# Tuning a minibinder against PilT

The twitching motility protein PilT is the target here, and the sequence used may cover just one domain of it.

Target sequence: MVQIIAGRKGKGKTKFLLDKANEAIKNADGSVVYLDKSSKHMYELNNKIRLINVSDYPIDSPEGFIGFISGIISQDRDLESLFLDSFLKVAALEGEDMTSTIDILEKISEKYKIHFILSVSADKEELPESVKKNVIIAL

Starting binder, 63 residues: MSPEMKRHDARLGELSPRILALAKKIEDQGGGTAAERAELARLFAEHAVIYARFHQLLREARQ

The site on PilT spans a helical stretch (M42, Y43, E44), a loop (N47, K48, I49) and nearby strand residues (S31, R50, L51). The binder laid two helices across it. All structures and binding effects below were computed rather than measured, so they may be mistaken.

Each design added swaps to the best binder so far, called the working design. Residues belong to the binder unless marked as the target's or PilT's.

## Design 1: positions 55 and 62

The swaps were H to E at position 55 and R to N at position 62. H55 had hydrogen-bonded to the backbone of target N47 and rested against target K48 and R50, while R62 lay on target S31. With these swaps included, the binder was predicted to underperform the starting design, which was kept. It docked differently, with E55 grazing target M42 and N62 finding no lasting partner. Losing the histidine's hydrogen bond may have contributed.

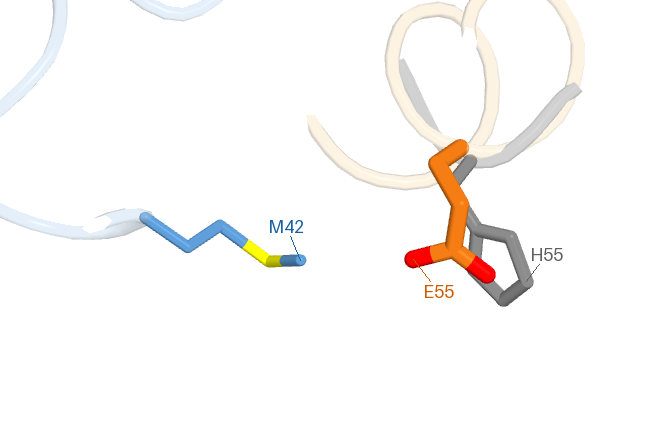
H to E at position 55 near target M42, with the old binder laid onto the new pose (old side chain gray, new orange, target blue). Here and below, any dashes link polar atoms that lie close in one sampled model; the text goes by what most predictions agree on, which may be fewer bonds.

## Design 2: positions 13 and 16

Next came G to D at position 13 and S to A at position 16, both in the first helix. G13 had brushed target N47, and S16 sat against target Y43. With the pair adopted, PilT was predicted to be held more tightly, and this became the working design. D13 gained a hydrogen bond to target N47, and A16 kept the packing. The new bond could explain the gain, as could alanine's preference for helices.

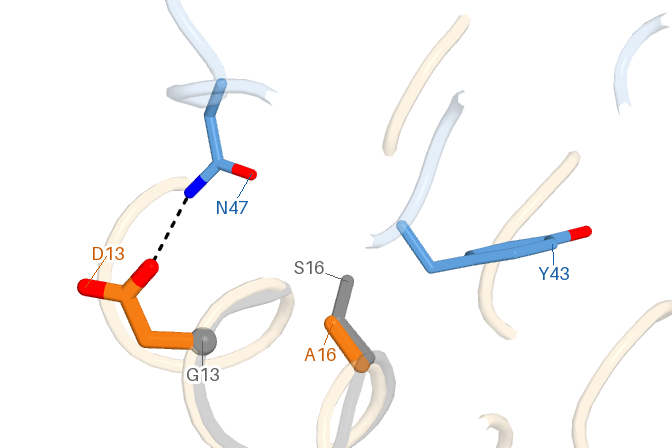
G to D at position 13 and S to A at position 16, with target Y43 and N47.

## Design 3: positions 9 and 16

This design combined D to T at position 9 with A to F at position 16. D9 had hydrogen-bonded to target N47, and A16 touched target Y43. The variant behaved in the model as a severely compromised binder, with no reliable placement. Phenylalanine may be too large for alanine's space, though threonine could also have contributed.

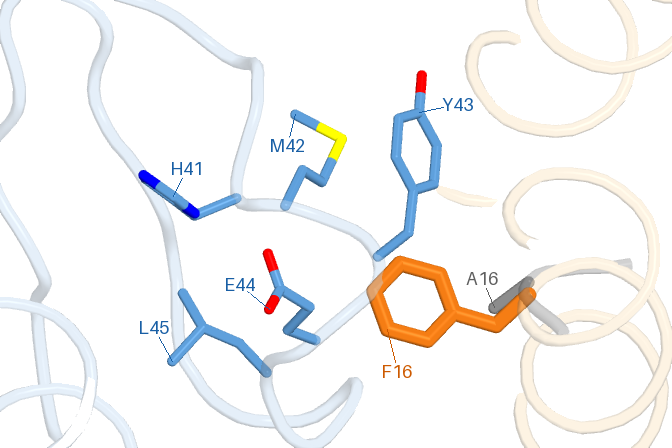
A to F at position 16, laid onto the earlier pose, with target H41 through L45.

## Design 4: positions 23 and 44

A to E at position 23 came with F to Y at position 44. A23 had no lasting contact, while F44, in the second helix, leaned on target Y43. This variant was predicted to engage PilT more strongly than the working design, and replaced it. Y44 kept the contact and E23 only grazed the same tyrosine, so the contacts leave the gain unexplained.

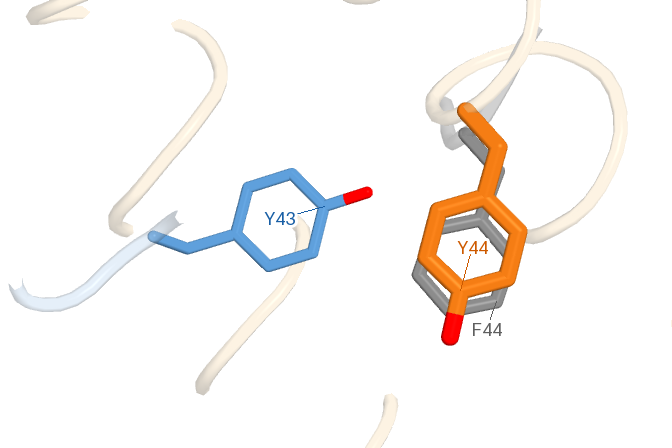
F to Y at position 44 beside target Y43.

## Design 5: positions 19 and 20

The first helix received I to T at position 19 and L to V at position 20. Both old residues had pressed on target Y43, and L20 also reached target E44. The change hurt predicted binding badly. Both replacements still met the tyrosine, but the binder shifted and position 20 lost target E44. Smaller side chains, one of them polar, probably covered this patch less well.

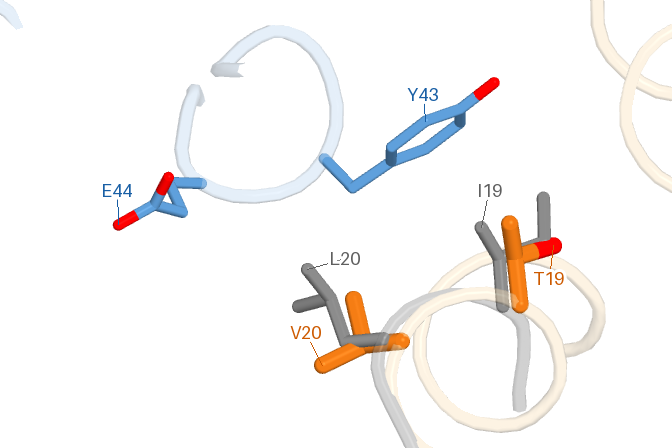
I to T at position 19 and L to V at position 20, with target Y43 and E44.

## Design 6: positions 19 and 59

Here the swaps were I to V at position 19 and R to S at position 59. I19 had touched target Y43, and R59 sat near another positive charge, target R50. With both included, the binder was expected to track the working design closely, and neither was carried forward. V19 kept the packing, suggesting that a smaller hydrophobic residue can serve. S59 removed the charge repulsion but made no lasting contact.

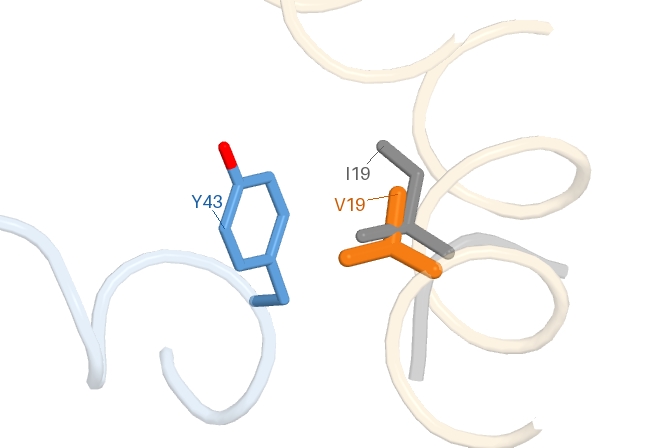
I to V at position 19 beside target Y43.

## Design 7: positions 12 and 23

L to V at position 12 was paired with E to Q at position 23. L12 had rested on target N47, and E23 skimmed target Y43. Were these adopted, the model indicated, PilT would be held far more weakly. No dependable arrangement emerged. Valine is the likelier cause, since its short, branched side chain has less reach and suits helices less well.

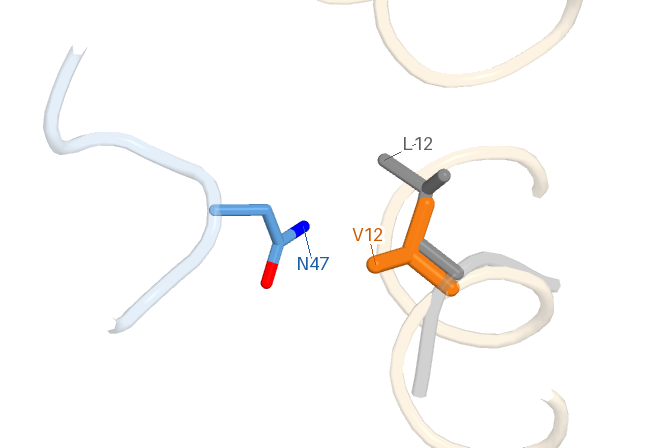
L to V at position 12 beside target N47.

## Design 8: positions 1 and 51

This design made M to D at position 1 and Y to M at position 51. M1 had brushed target K48. Y51 lay against target M42 and hydrogen-bonded to the backbone of target I49 and L51. The variant behaved as a much poorer binder in the prediction. D1 formed a salt bridge with target K48, while M51 settled on target N47. Methionine lacks tyrosine's hydroxyl, and the lost backbone bonds probably outweighed the new charge pair.

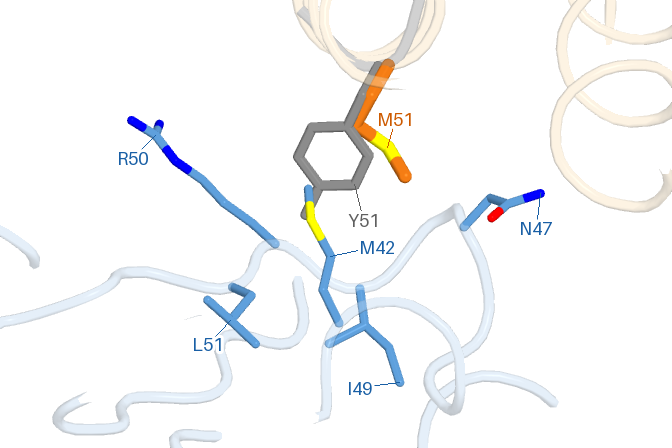
Y to M at position 51, with target M42, N47, I49, R50 and L51.

## Design 9: positions 51 and 54

The second helix took Y to F at position 51 and F to V at position 54. Y51 had linked target M42 with the backbone of target I49 and L51, and F54 covered target N47 and K48. This variant was predicted to engage PilT far less strongly than the working design and could not be placed with confidence. Either the missing hydroxyl at 51 or the missing ring at 54 could be responsible.

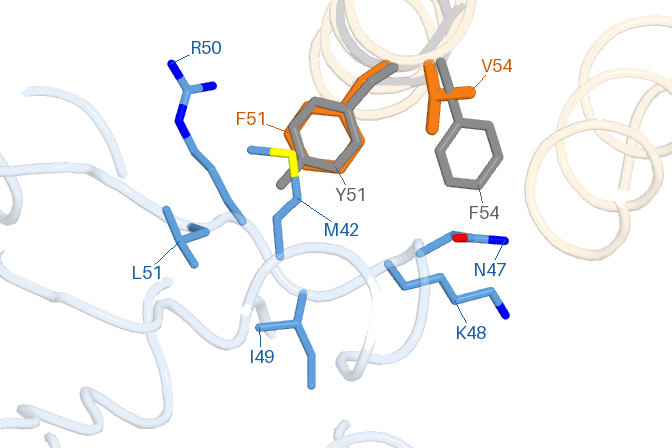
Y to F at position 51 and F to V at position 54, laid onto the earlier pose, with target M42 and N47 through L51.

## Design 10: positions 12 and 62

L to I at position 12 accompanied R to L at position 62. L12 had contacted target N47, and R62 now lay against target S31 and D78. The change sharply hurt computed binding. The binder sat differently, and neither new residue held a contact. Isoleucine's branching near the backbone may fit poorly, and leucine seems a poor match for arginine's polar partners.

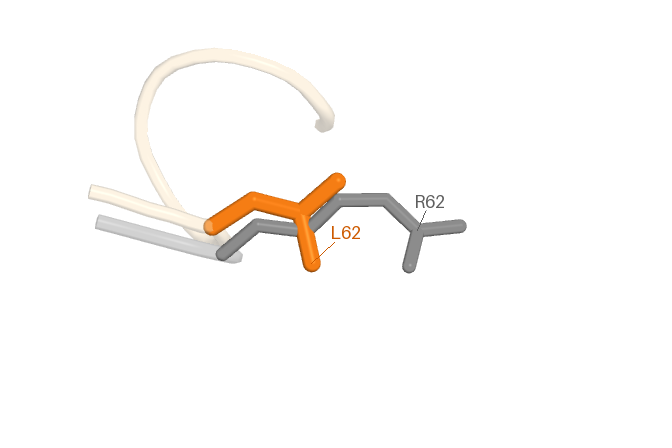
R to L at position 62, with the old binder laid onto the new pose.

## Design 11: positions 16 and 58

The swaps were A to L at position 16, which had touched target Y43, and L to M at position 58, which had touched target K48. As long as both were included, the binder was predicted to fall far short of the working design. Its placement was uncertain. As in design 3, crowding at position 16 is plausible, though neither design isolated it.

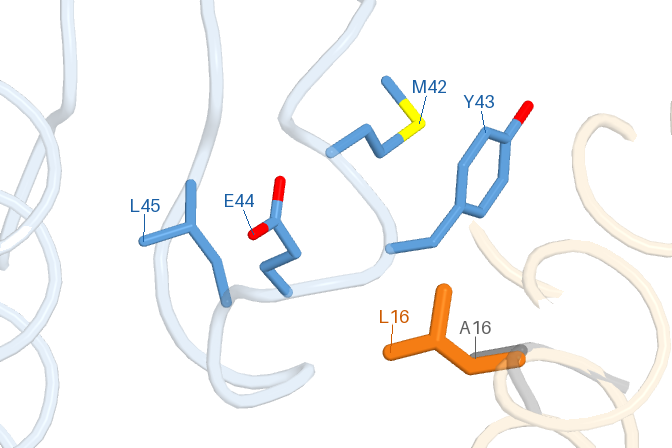
A to L at position 16, laid onto the earlier pose, with target M42 through L45.

## Design 12: positions 9 and 20

D to S at position 9 joined L to F at position 20. D9 had hydrogen-bonded to target N47, and L20 spanned target Y43 and E44. With these adopted, PilT was expected to be held much more weakly. The model found no trustworthy docking, so any cause is tentative, but a rigid ring may not fit where leucine did.

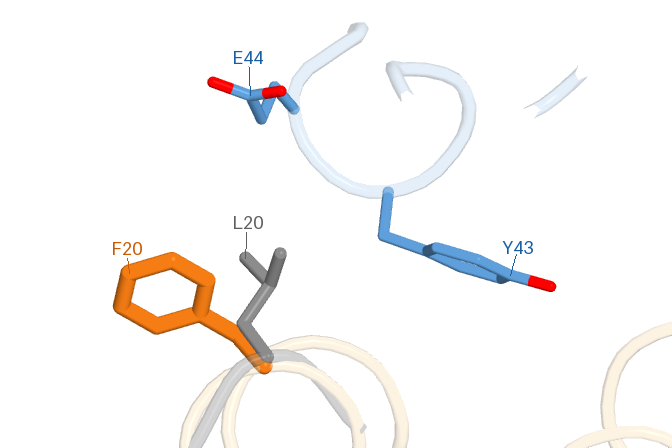
L to F at position 20, laid onto the earlier pose, with target Y43 and E44.

## Design 13: positions 54 and 58

Next were F to S at position 54 and L to A at position 58. Both old residues had lain against target K48, with F54 also on target N47. In the model, the variant behaved as a heavily compromised binder with no clear docking position. Both swaps removed nonpolar bulk that probably covered the hydrocarbon stem of the target lysine.

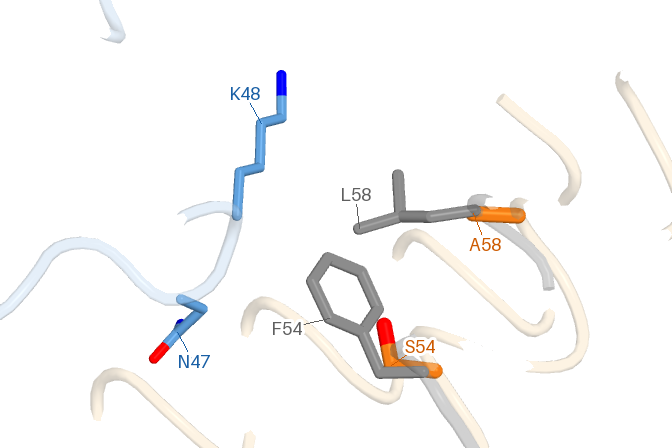
F to S at position 54 and L to A at position 58, laid onto the earlier pose, with target N47 and K48.

## Design 14: positions 17 and 44

P to S at position 17 came with Y to K at position 44. P17 had no lasting contact, and Y44 rested on target Y43. This variant engaged PilT more strongly in the prediction and became the working design. K44 still lay against the tyrosine, and S17 gained no partner. Lysine can pair favorably with an aromatic ring, and removing proline may have steadied the first helix, so the credit cannot be assigned.

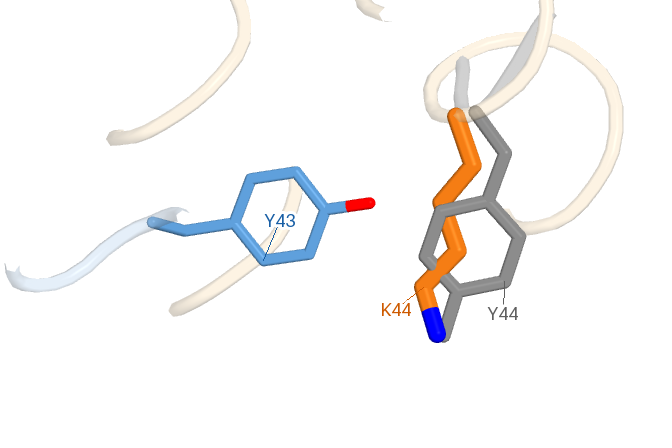
Y to K at position 44 beside target Y43.

## Design 15: positions 9 and 28

This design carried D to N at position 9 and D to E at position 28. D9 had hydrogen-bonded to target N47, while D28 had no regular partner on PilT. The change was about neutral for predicted binding and was not kept. N9 preserved the hydrogen bonds and E28 gained no contact, suggesting that position 9 does not need a negative charge.

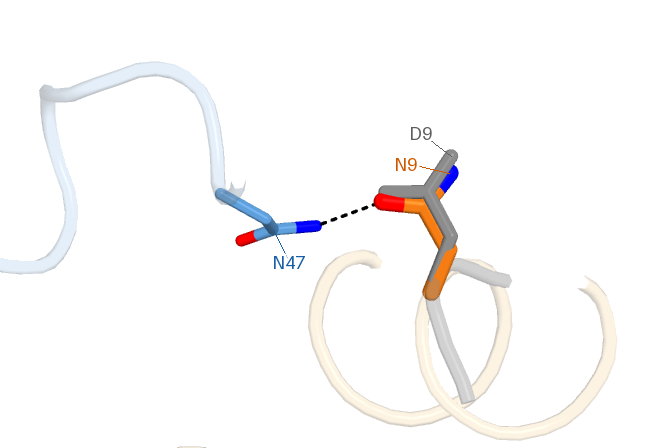
D to N at position 9 beside target N47.

## Design 16: positions 20 and 47

The swaps were L to N at position 20 and H to D at position 47. L20 had covered target Y43 and E44, and H47 covered target M42 and Y43. With the pair included, the binder was predicted to underperform the working design by a wide margin. N20 hydrogen-bonded to the backbone of target Y43 and D47 still touched that residue, but their contacts with target E44 and M42 vanished. Small polar groups apparently could not replace the packing.

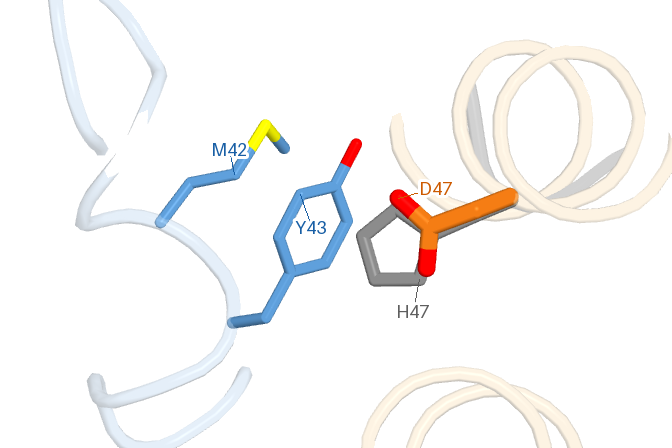
H to D at position 47, with target M42 and Y43.

## Design 17: positions 12 and 19

L to I at position 12 was combined with I to V at position 19. The old residues had met target N47 and Y43, respectively. Were both adopted, PilT would be held more weakly, according to the model. Both contacts survived, so they do not explain the loss. Because V19 was tolerated in design 6, suspicion falls on isoleucine's shape at position 12.

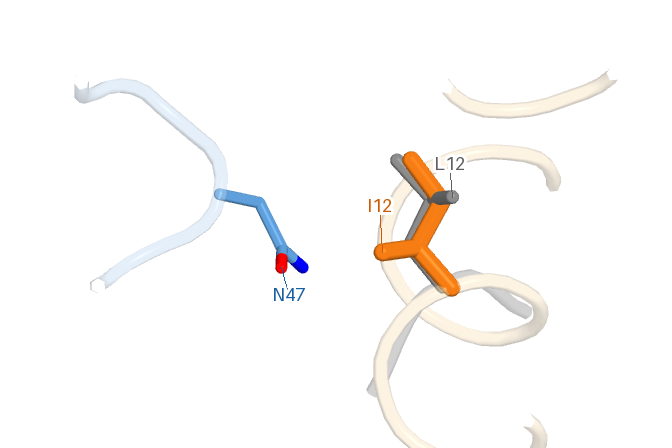
L to I at position 12 beside target N47.

## Design 18: positions 9 and 55

D to K at position 9 came with H to W at position 55. Both old residues had hydrogen-bonded to target N47, and H55 also touched target K48 and R50. The variant behaved as a far weaker binder in the calculation, with no reliable placement. Either larger side chain could have disrupted the hydrogen bonds around the target loop.

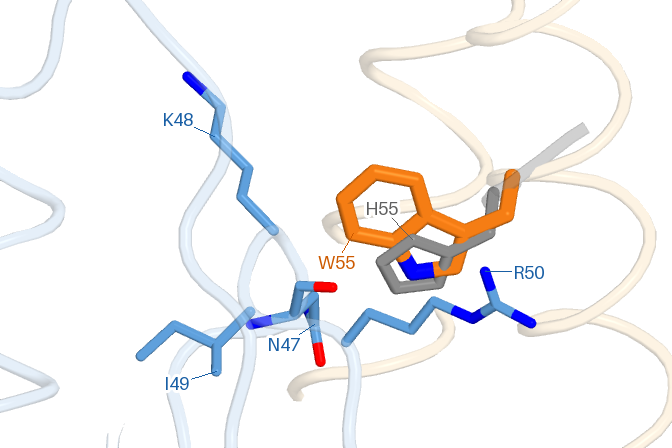
H to W at position 55, laid onto the earlier pose, with target N47 through R50.

## Design 19: positions 9 and 20

D to S at position 9 was paired with L to V at position 20. D9 had bonded to target N47, and L20 lay across target Y43 and E44. This variant was predicted to engage PilT less strongly than the working design. S9 kept the hydrogen bonds, whereas V20 only grazed target Y43, pointing to valine's shorter reach as the likelier cause.

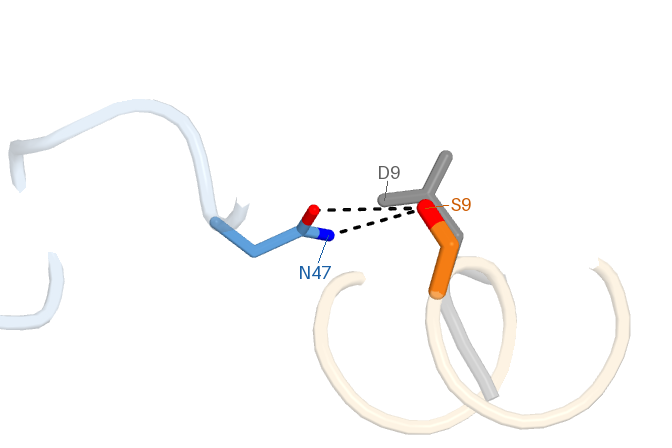
D to S at position 9 beside target N47.

## What PilT wants from a binder

The best overall was design 14: MSPEMKRHDARLDELASRILALEKKIEDQGGGTAAERAELARLKAEHAVIYARFHQLLREARQ

It carried D13 and A16 from design 2, E23 from design 4, and S17 and K44 from design 14. Its predicted binding was far better than the starting binder's, and its interface was modelled with confidence.

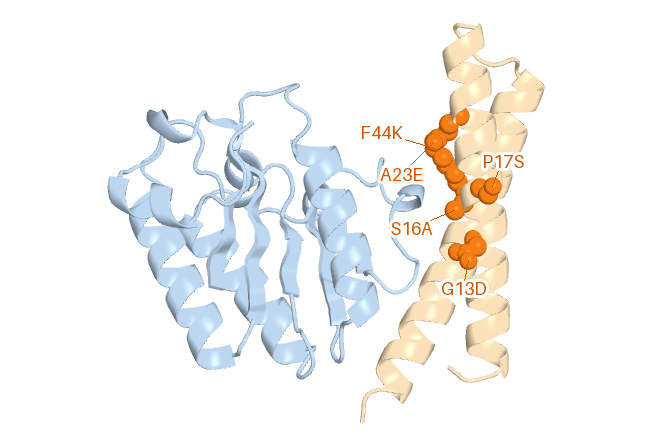
The final complex, with PilT pale blue, the binder pale orange and side chains that differ from the start as orange spheres.

Because swaps came in pairs, the lessons for single positions are inferences. Around target Y43, the predictions favor a small residue at 16, isoleucine or valine at 19, and leucine at 20. Histidine at 47 extends that packing to target M42, and position 44 accepts an aromatic ring or lysine.

Along the target's loop and strand, they favor compact hydrogen-bonding residues at 9 and 13, leucine at 12, and tyrosine at 51 and histidine at 55 to reach PilT's backbone. Large nonpolar residues at 54 and 58 cover target K48, and arginine at 62 meets target S31 and D78.

The predictions argue against bulk at 16, valine or isoleucine at 12, shrinking the side chains at 20, 54 and 58, and giving up the hydrogen bonds from 51 and 55 to PilT's backbone.